Engineer: A glutamate on one helix of the target, a HEPN domain-containing protein, meets three consecutive residues of our nanobody.

The target is: MIDPYRRGWALRYLREAKAELEAARKMPYMAPSLILEAIRKARNAIYYSLGEPAFIENVVRENIEKPQAGNDPILKCLVEIEEMLQQLAQLEEVNEEKAMKQADSLIQLASEIVEAVIGEKVEE

The starting binder is: QVQLVESGGGLVQAGGSLRLSCAASGSIRVLTDMGWYRQAPGKERELVAAINPLGRAKYADSVKGRFTISRDNAKNTVYLQMNSLKPEDTAVYYCNFEELRFGSSSGEPDEYWGKGTPVTVSS

Structure prediction before any mutation:
Amino acid sequence: MIDPYRRGWALRYLREAKAELEAARKMPYMAPSLILEAIRKARNAIYYSLGEPAFIENVVRENIEKPQAGNDPILKCLVEIEEMLQQLAQLEEVNEEKAMKQADSLIQLASEIVEAVIGEKVEE
Amino acid sequence: QVQLVESGGGLVQAGGSLRLSCAASGSIRVLTDMGWYRQAPGKERELVAAINPLGRAKYADSVKGRFTISRDNAKNTVYLQMNSLKPEDTAVYYCNFEELRFGSSSGEPDEYWGKGTPVTVSS
Repeated sequence: MIDPYRRGWALRYLREAKAELEAARKMPYMAPSLILEAIRKARNAIYYSLGEPAFIENVVRENIEKPQAGNDPILKCLVEIEEMLQQLAQLEEVNEEKAMKQADSLIQLASEIVEAVIGEKVEE
Repeated sequence: QVQLVESGGGLVQAGGSLRLSCAASGSIRVLTDMGWYRQAPGKERELVAAINPLGRAKYADSVKGRFTISRDNAKNTVYLQMNSLKPEDTAVYYCNFEELRFGSSSGEPDEYWGKGTPVTVSS
């Protein structure tokens, strides 16, 4: 069973990520910043669901620096999310429709991971 | 460079079954949505089924309960099991892979499409 503190933060990050993406849909001039933050919070939800965030971040960093032929699909997803965040932060102009679609997909995926780990459906 | 190779189409009687396969040649990211679309003559291409990296599927209403999408991540392959086929299912079926990433300005998201495999369901 996940520690209640980490469970609480994981659920909070998912809720905030969803809310920020909805805000981005309503406020186009703020959308690039809100989308980036939504993706970061979805990633953070996954971190908190899996363990201590600093420890999980170190595991991801090590796998980026020294890639392994591992079969852990969640770790590979986290590595790819970090690559997406780096790419998005470096872009001067963002295709908002693509970014919204991809952020929505990532938040849905993060919800599924958190639900699987905590053993219950994520609510609003 | 990724190429998608579809197989499993053909002619089948109404009520029959077919299994479509689509394999990617080359490396694809784990964060990849896979799916099947179809296009009947004179109609727009429509989504049939999609499956995310964790295996969660979604279906068009017209195929729910009859079609099943699945994926094999080790083989970079997506499948479509089509049961209880109807003449209305006659179309060219296309597989689609969409990698979730932000790249340079050279095309994003990176989508890959198969060339299509014809399915004909006779009455």

Analyst: That is target E80, numbering each chain sequentially rather than by an antibody scheme. Every structure and effect on binding here is computed, not measured.

Engineer: Each trial builds on the best design so far, the baseline. Binder R101 hydrogen-bonds to target Q102 through its backbone. Would R101V bind better or worse?

Analyst: Neither; it is predicted about the same, so the baseline stays. Valine keeps that bond, which needs no particular side chain.

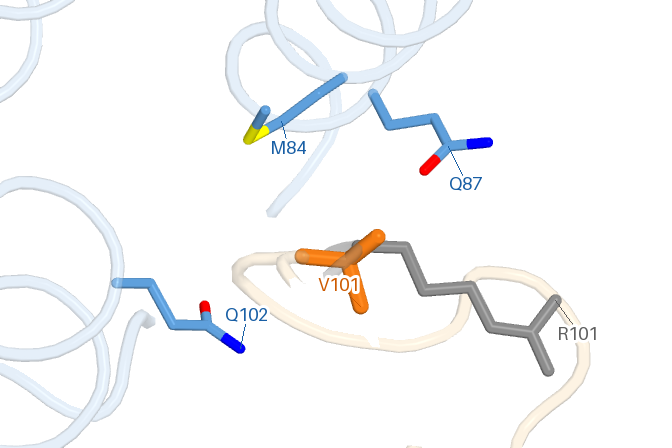
R101V beside target M84, Q87 and Q102, with the old side chain gray, the new orange and the target blue. Dashes in these pictures mark polar contacts in a single prediction; only those that persist from model to model count as bonds in the text.

Engineer: Binder L31 touches target C77 and E80. Which direction does binding move with L31I plus R101H, at the Q102 contact?

Analyst: Sharply downward, in the prediction. No reliable pose emerges, so contacts cannot explain the drop.

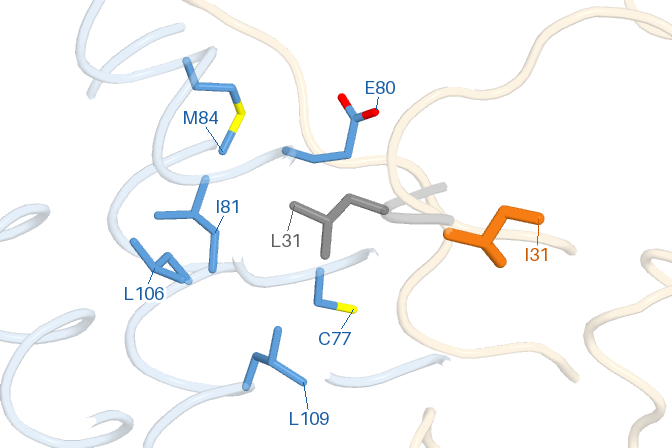
L31I near target C77, E80 and I81.

Engineer: Binder L54 touches target L109, E112 and I113, R101 bonds to Q102, F102 nestles around M84 and L88, and G103 grazes Q87 and L91. How does L54P, R101K, F102L and G103V rank?

Analyst: Below the baseline, as modelled. P54 loses target E112 and I113, and L102 loses I39 and a bond to Q87, possibly outweighing V103's contact with L91.

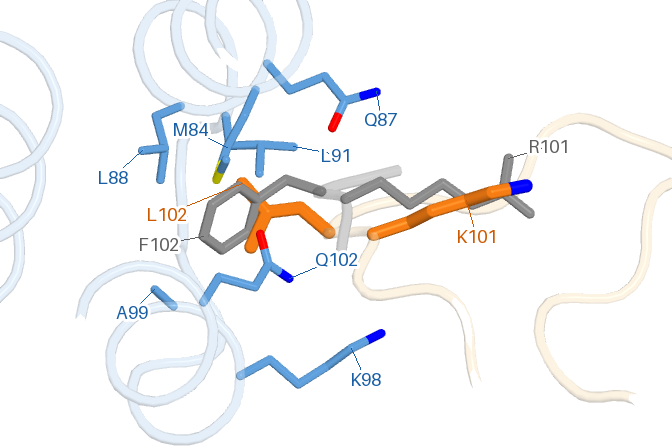
F102L and R101K near target M84, L88 and Q102.

Engineer: Binder S104 has no lasting contact. Would S104L bind better or worse?

Analyst: Better, by prediction, and it becomes the baseline. Leucine reaches target M84, Q87, L88 and L91, probably covering a greasy patch that serine cannot.

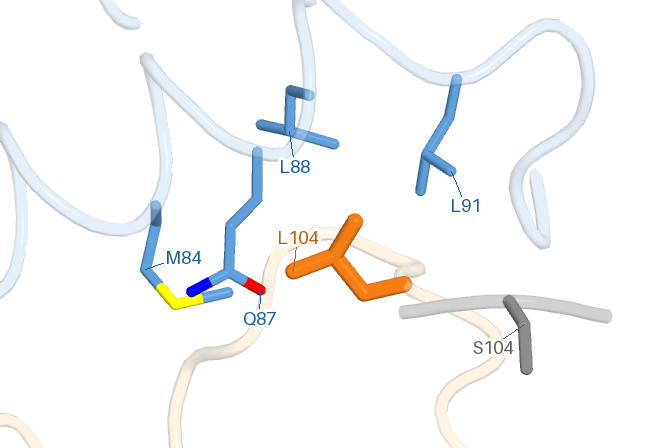
S104L, with the old binder overlaid, near target M84, Q87, L88 and L91.

Engineer: Binder R101 now touches target M84 besides Q102. Which way does R101I move binding?

Analyst: Downward, in the model. Isoleucine keeps both and adds target E80, but binder E98 and L100 lose Q102, suggesting a disturbed CDR3 loop.

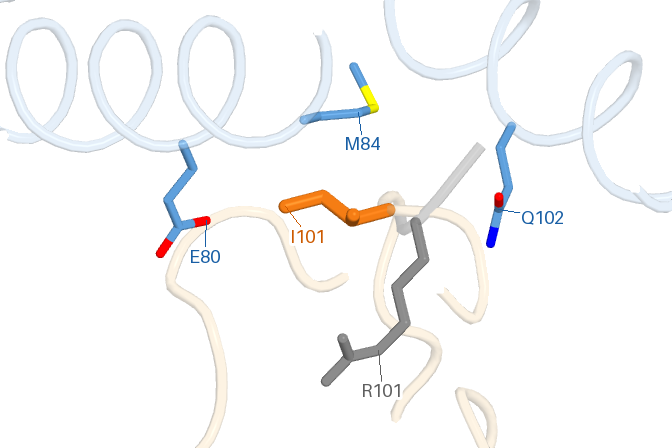
R101I near target E80, M84 and Q102.

Engineer: Binder R29 bonds to target E80's backbone and touches M84, while L100 touches Q102 and S105. Where does R29F with L100Y rank?

Analyst: Far below the baseline, computationally. F29 touches target E80 without the bond, and Y100 trades Q102 for L106. Either loss could matter.

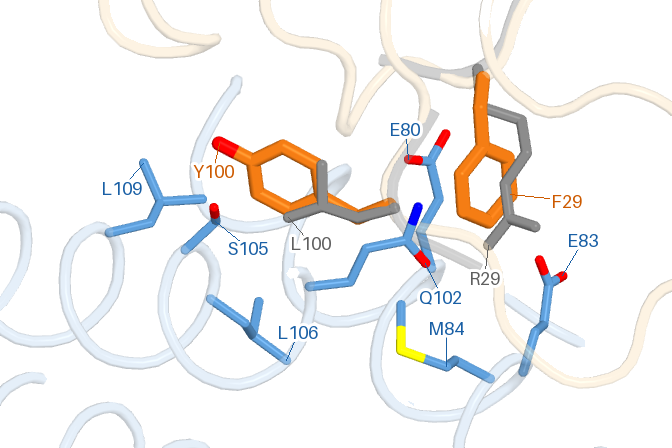
L100Y and R29F near target E80, S105 and L106.

Engineer: Binder F102 sits among target I39, M84, L88, Q102, A103 and L106; binder S105 has no stable partner. Is F102Y with S105T better or worse?

Analyst: Predicted worse. Y102 touches only target L88 and A99, and T105 stays unengaged. The added hydroxyl may suit that largely nonpolar pocket poorly.

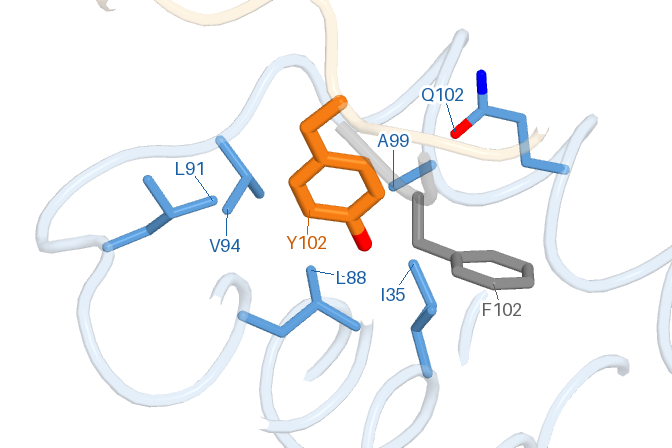
F102Y, with the old binder overlaid, near target L88, A99 and Q102.

Engineer: Binder P53 rests on target L109, and L104 on M84, Q87, L88 and L91. Where do P53S and L104F take binding?

Analyst: Downward, as computed. S53 only brushes the target, and F104 loses Q87 and L88, so both may fit less snugly.

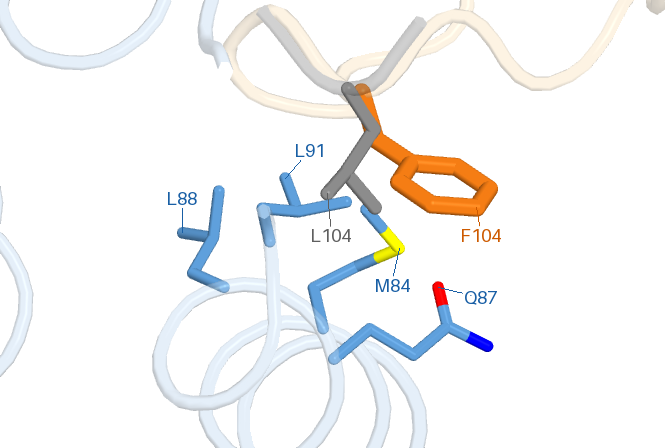
L104F near target M84, Q87, L88 and L91.

Engineer: Binder N52 hydrogen-bonds to target E112. How does N52T rank?

Analyst: Level with the baseline in the prediction, so it is not kept. Threonine makes the same bond, apparently an even exchange despite extra polar contacts elsewhere.

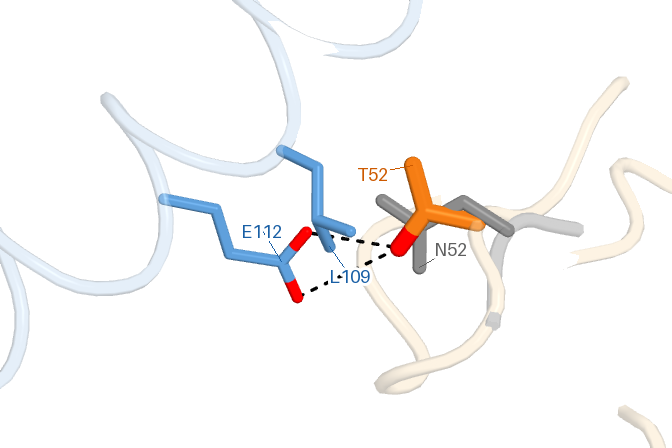
N52T near target L109 and E112.

Engineer: Binder V30 contacts target K76 and E80, R101 contacts M84 and Q102, F102 fills its pocket, and S106 is free. Would V30F, R101G, F102T and S106E bind better or worse?

Analyst: Better, as modelled, and all four carry forward. F30 adds target P73 and C77, G101 and T102 make backbone bonds to Q102, and E106 grazes N95. Binder L104 gains a backbone bond to N95. Broader CDR1 packing and a resettled CDR3 may offset losing F102's ring, but no swap is isolated.

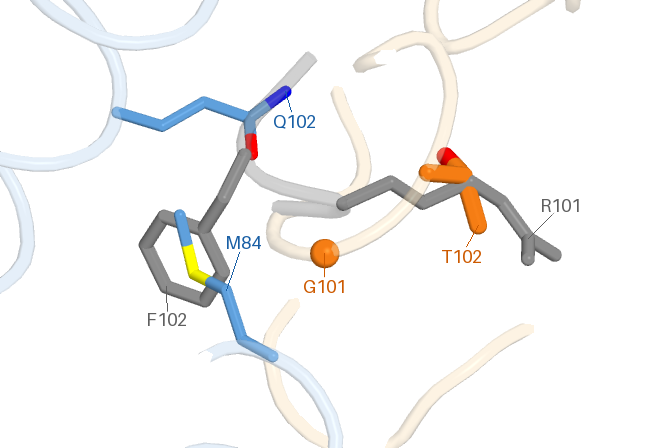
F102T and R101G, with the old binder overlaid, near target M84 and Q102.

Engineer: Binder F30 covers target P73, K76 and C77, and L100 covers Q102, S105 and L106; binder E99 and G103 make glancing contacts. Which direction with F30E, E99R, L100I and G103E?

Analyst: Steeply downward, by prediction. The pose shifts, and although I100 reaches target L109 and E103 bonds to K98, E30 loses the ring's packing and binder R29 lets go of E80. Repulsion between E30 and target E80 may contribute.

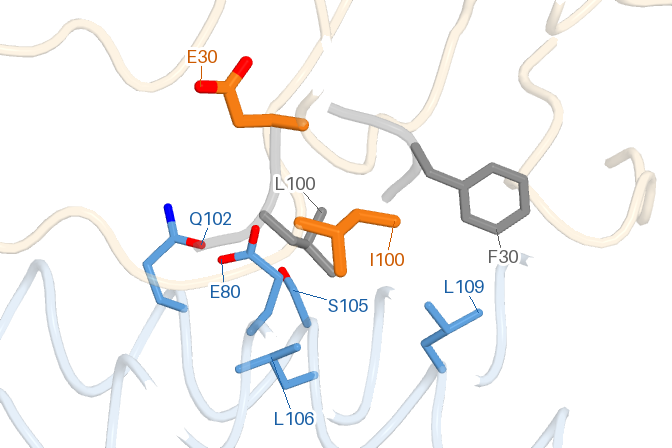
L100I and F30E, with the old binder overlaid, near target E80, L106 and L109.

Engineer: Binder L54 touches target L109 and I113, R56 meets E112 and E115, G101 bonds to Q87 and Q102, and L104 contacts M84, L88, N95 and A99. How does L54I, R56S, G101P and L104F rank?

Analyst: Far below the baseline, as computed. I54 loses target L109, S56 the E115 salt bridge, P101 both backbone bonds, and F104 the N95 bond. Proline's missing backbone NH is one plausible cause among several.

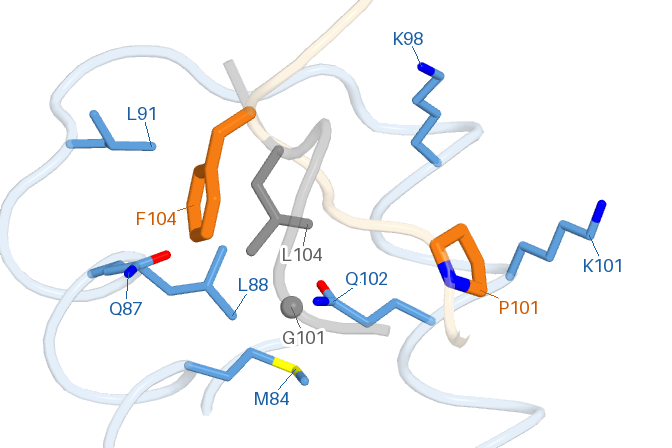
L104F and G101P near target Q87, L88, L91 and Q102.

Engineer: Binder N52 bonds to target E112, and E98 forms a salt bridge with K101. Is N52T with E98F better or worse?

Analyst: Predicted better, and both join the baseline. T52 keeps its bond, F98 lies against target K101 and Q102, and binder E111 takes over the salt bridge. Since N52T alone is neutral on an earlier baseline, the ring's packing is the likelier cause.

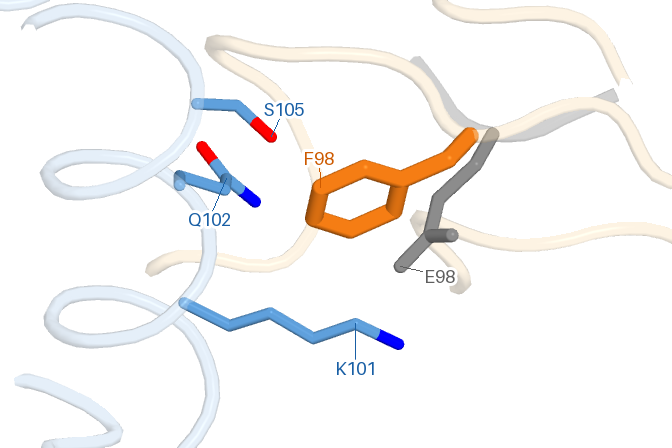
E98F near target K101, Q102 and S105.

Engineer: Binder R29 forms salt bridges with target E80 and E83 and bonds to E80's backbone. Which way does R29I move binding?

Analyst: Far downward, in the model. Isoleucine scarcely reaches E80. This lone swap suggests that the acidic pair needs a long, positively charged partner.

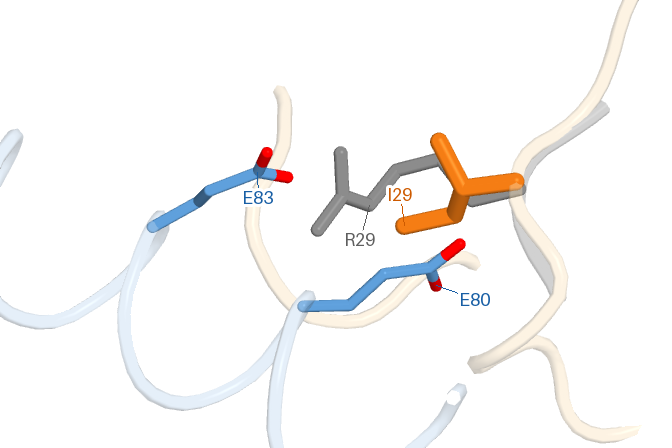
R29I near target E80 and E83.

Engineer: Binder F98 touches target K101 and Q102, and E99 skims Q102. Where does F98L with E99L rank?

Analyst: Level in the prediction, so the baseline stays. L98 retains target K101, while L99 still only skims Q102. A smaller nonpolar group may suffice at binder position 98.

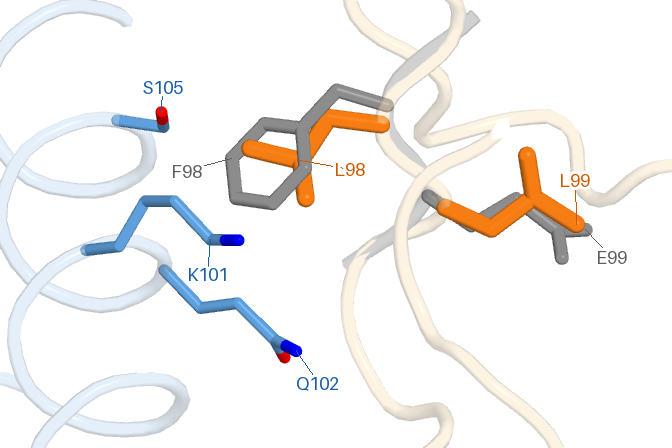
F98L and E99L near target K101, Q102 and S105.

Engineer: Binder L54 touches target P73, C77, L109 and I113, and L100 touches Q102, S105 and L106. Binder G101 bonds to Q87 and Q102, and L104 contacts Q87, L88, N95 and A99. Would L54F, L100P, G101R and L104F bind better or worse?

Analyst: Much worse, as predicted. Both rings reach more target residues, but P100 leaves S105 and L106, and R101 lacks glycine's backbone bonds. Extra packing apparently cannot compensate for the altered loop.

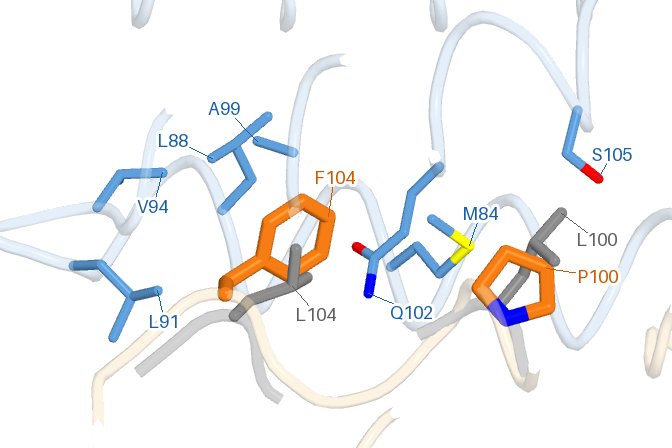
L104F and L100P near target M84, L88 and Q102.

Engineer: Binder L31 touches target C77 and E80, F98 touches K101 and Q102, L104 sits by L88, and E111 pairs with K101. Which direction with L31N, F98Y, L104M and E111Q?

Analyst: Downward, computationally. N31 and Y98 add bonds to the target backbone and M104 reaches M84, but Q111 loses the salt bridge. That loss, or the cost of burying polar groups, may be responsible.

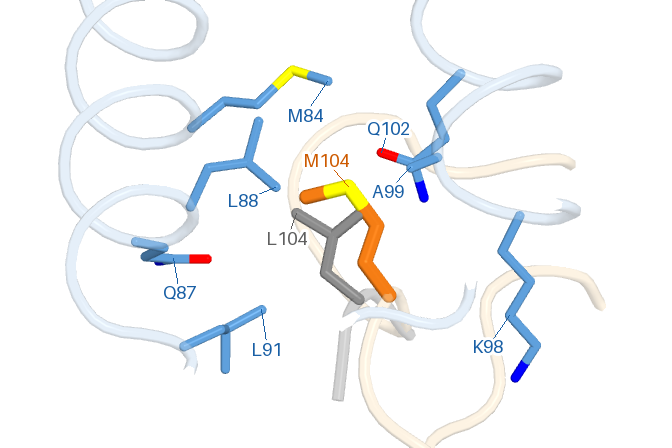
L104M near target M84, L88, A99 and Q102.

Engineer: Which design is best overall?

Analyst: The one carrying V30F, N52T, E98F, R101G, F102T, S104L and S106E. It is predicted to bind far better than the start, with a confidently modelled interface.

Its sequence is: QVQLVESGGGLVQAGGSLRLSCAASGSIRFLTDMGWYRQAPGKERELVAAITPLGRAKYADSVKGRFTISRDNAKNTVYLQMNSLKPEDTAVYYCNFFELGTGLSEGEPDEYWGKGTPVTVSS

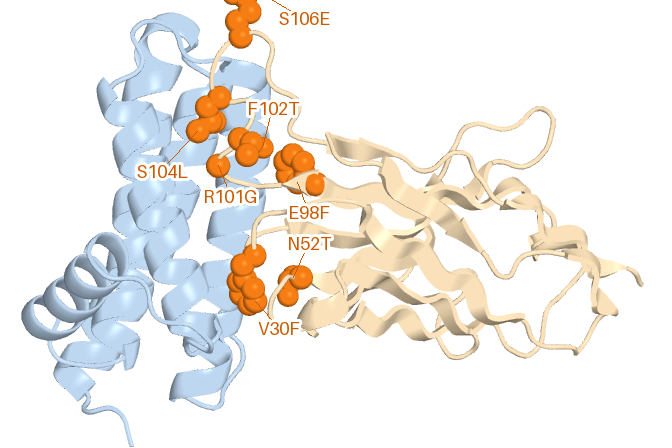
The final complex, with the target pale blue, the binder pale orange and changed side chains as orange spheres.

Engineer: What does this target want from a binder?

Analyst: In CDR1, the predictions favor arginine at 29 facing target E80 and E83, then an aromatic at 30 and leucine at 31 around target C77. In CDR2, they favor a small hydrogen-bonding residue at 52 for target E112, leucine at 54 against L109 and I113, and arginine at 56 near E115.

In CDR3, they favor a nonpolar residue at 98 and an acid at 111 beside target K101, leucine at 100 against L106, backbone bonds from 101 and 102 to Q102, and leucine at 104 against L88.

They argue most directly against removing binder R29. Acid at 30, proline at 54, 100 or 101, and phenylalanine at 104 also look worth avoiding, though each appears only alongside other swaps.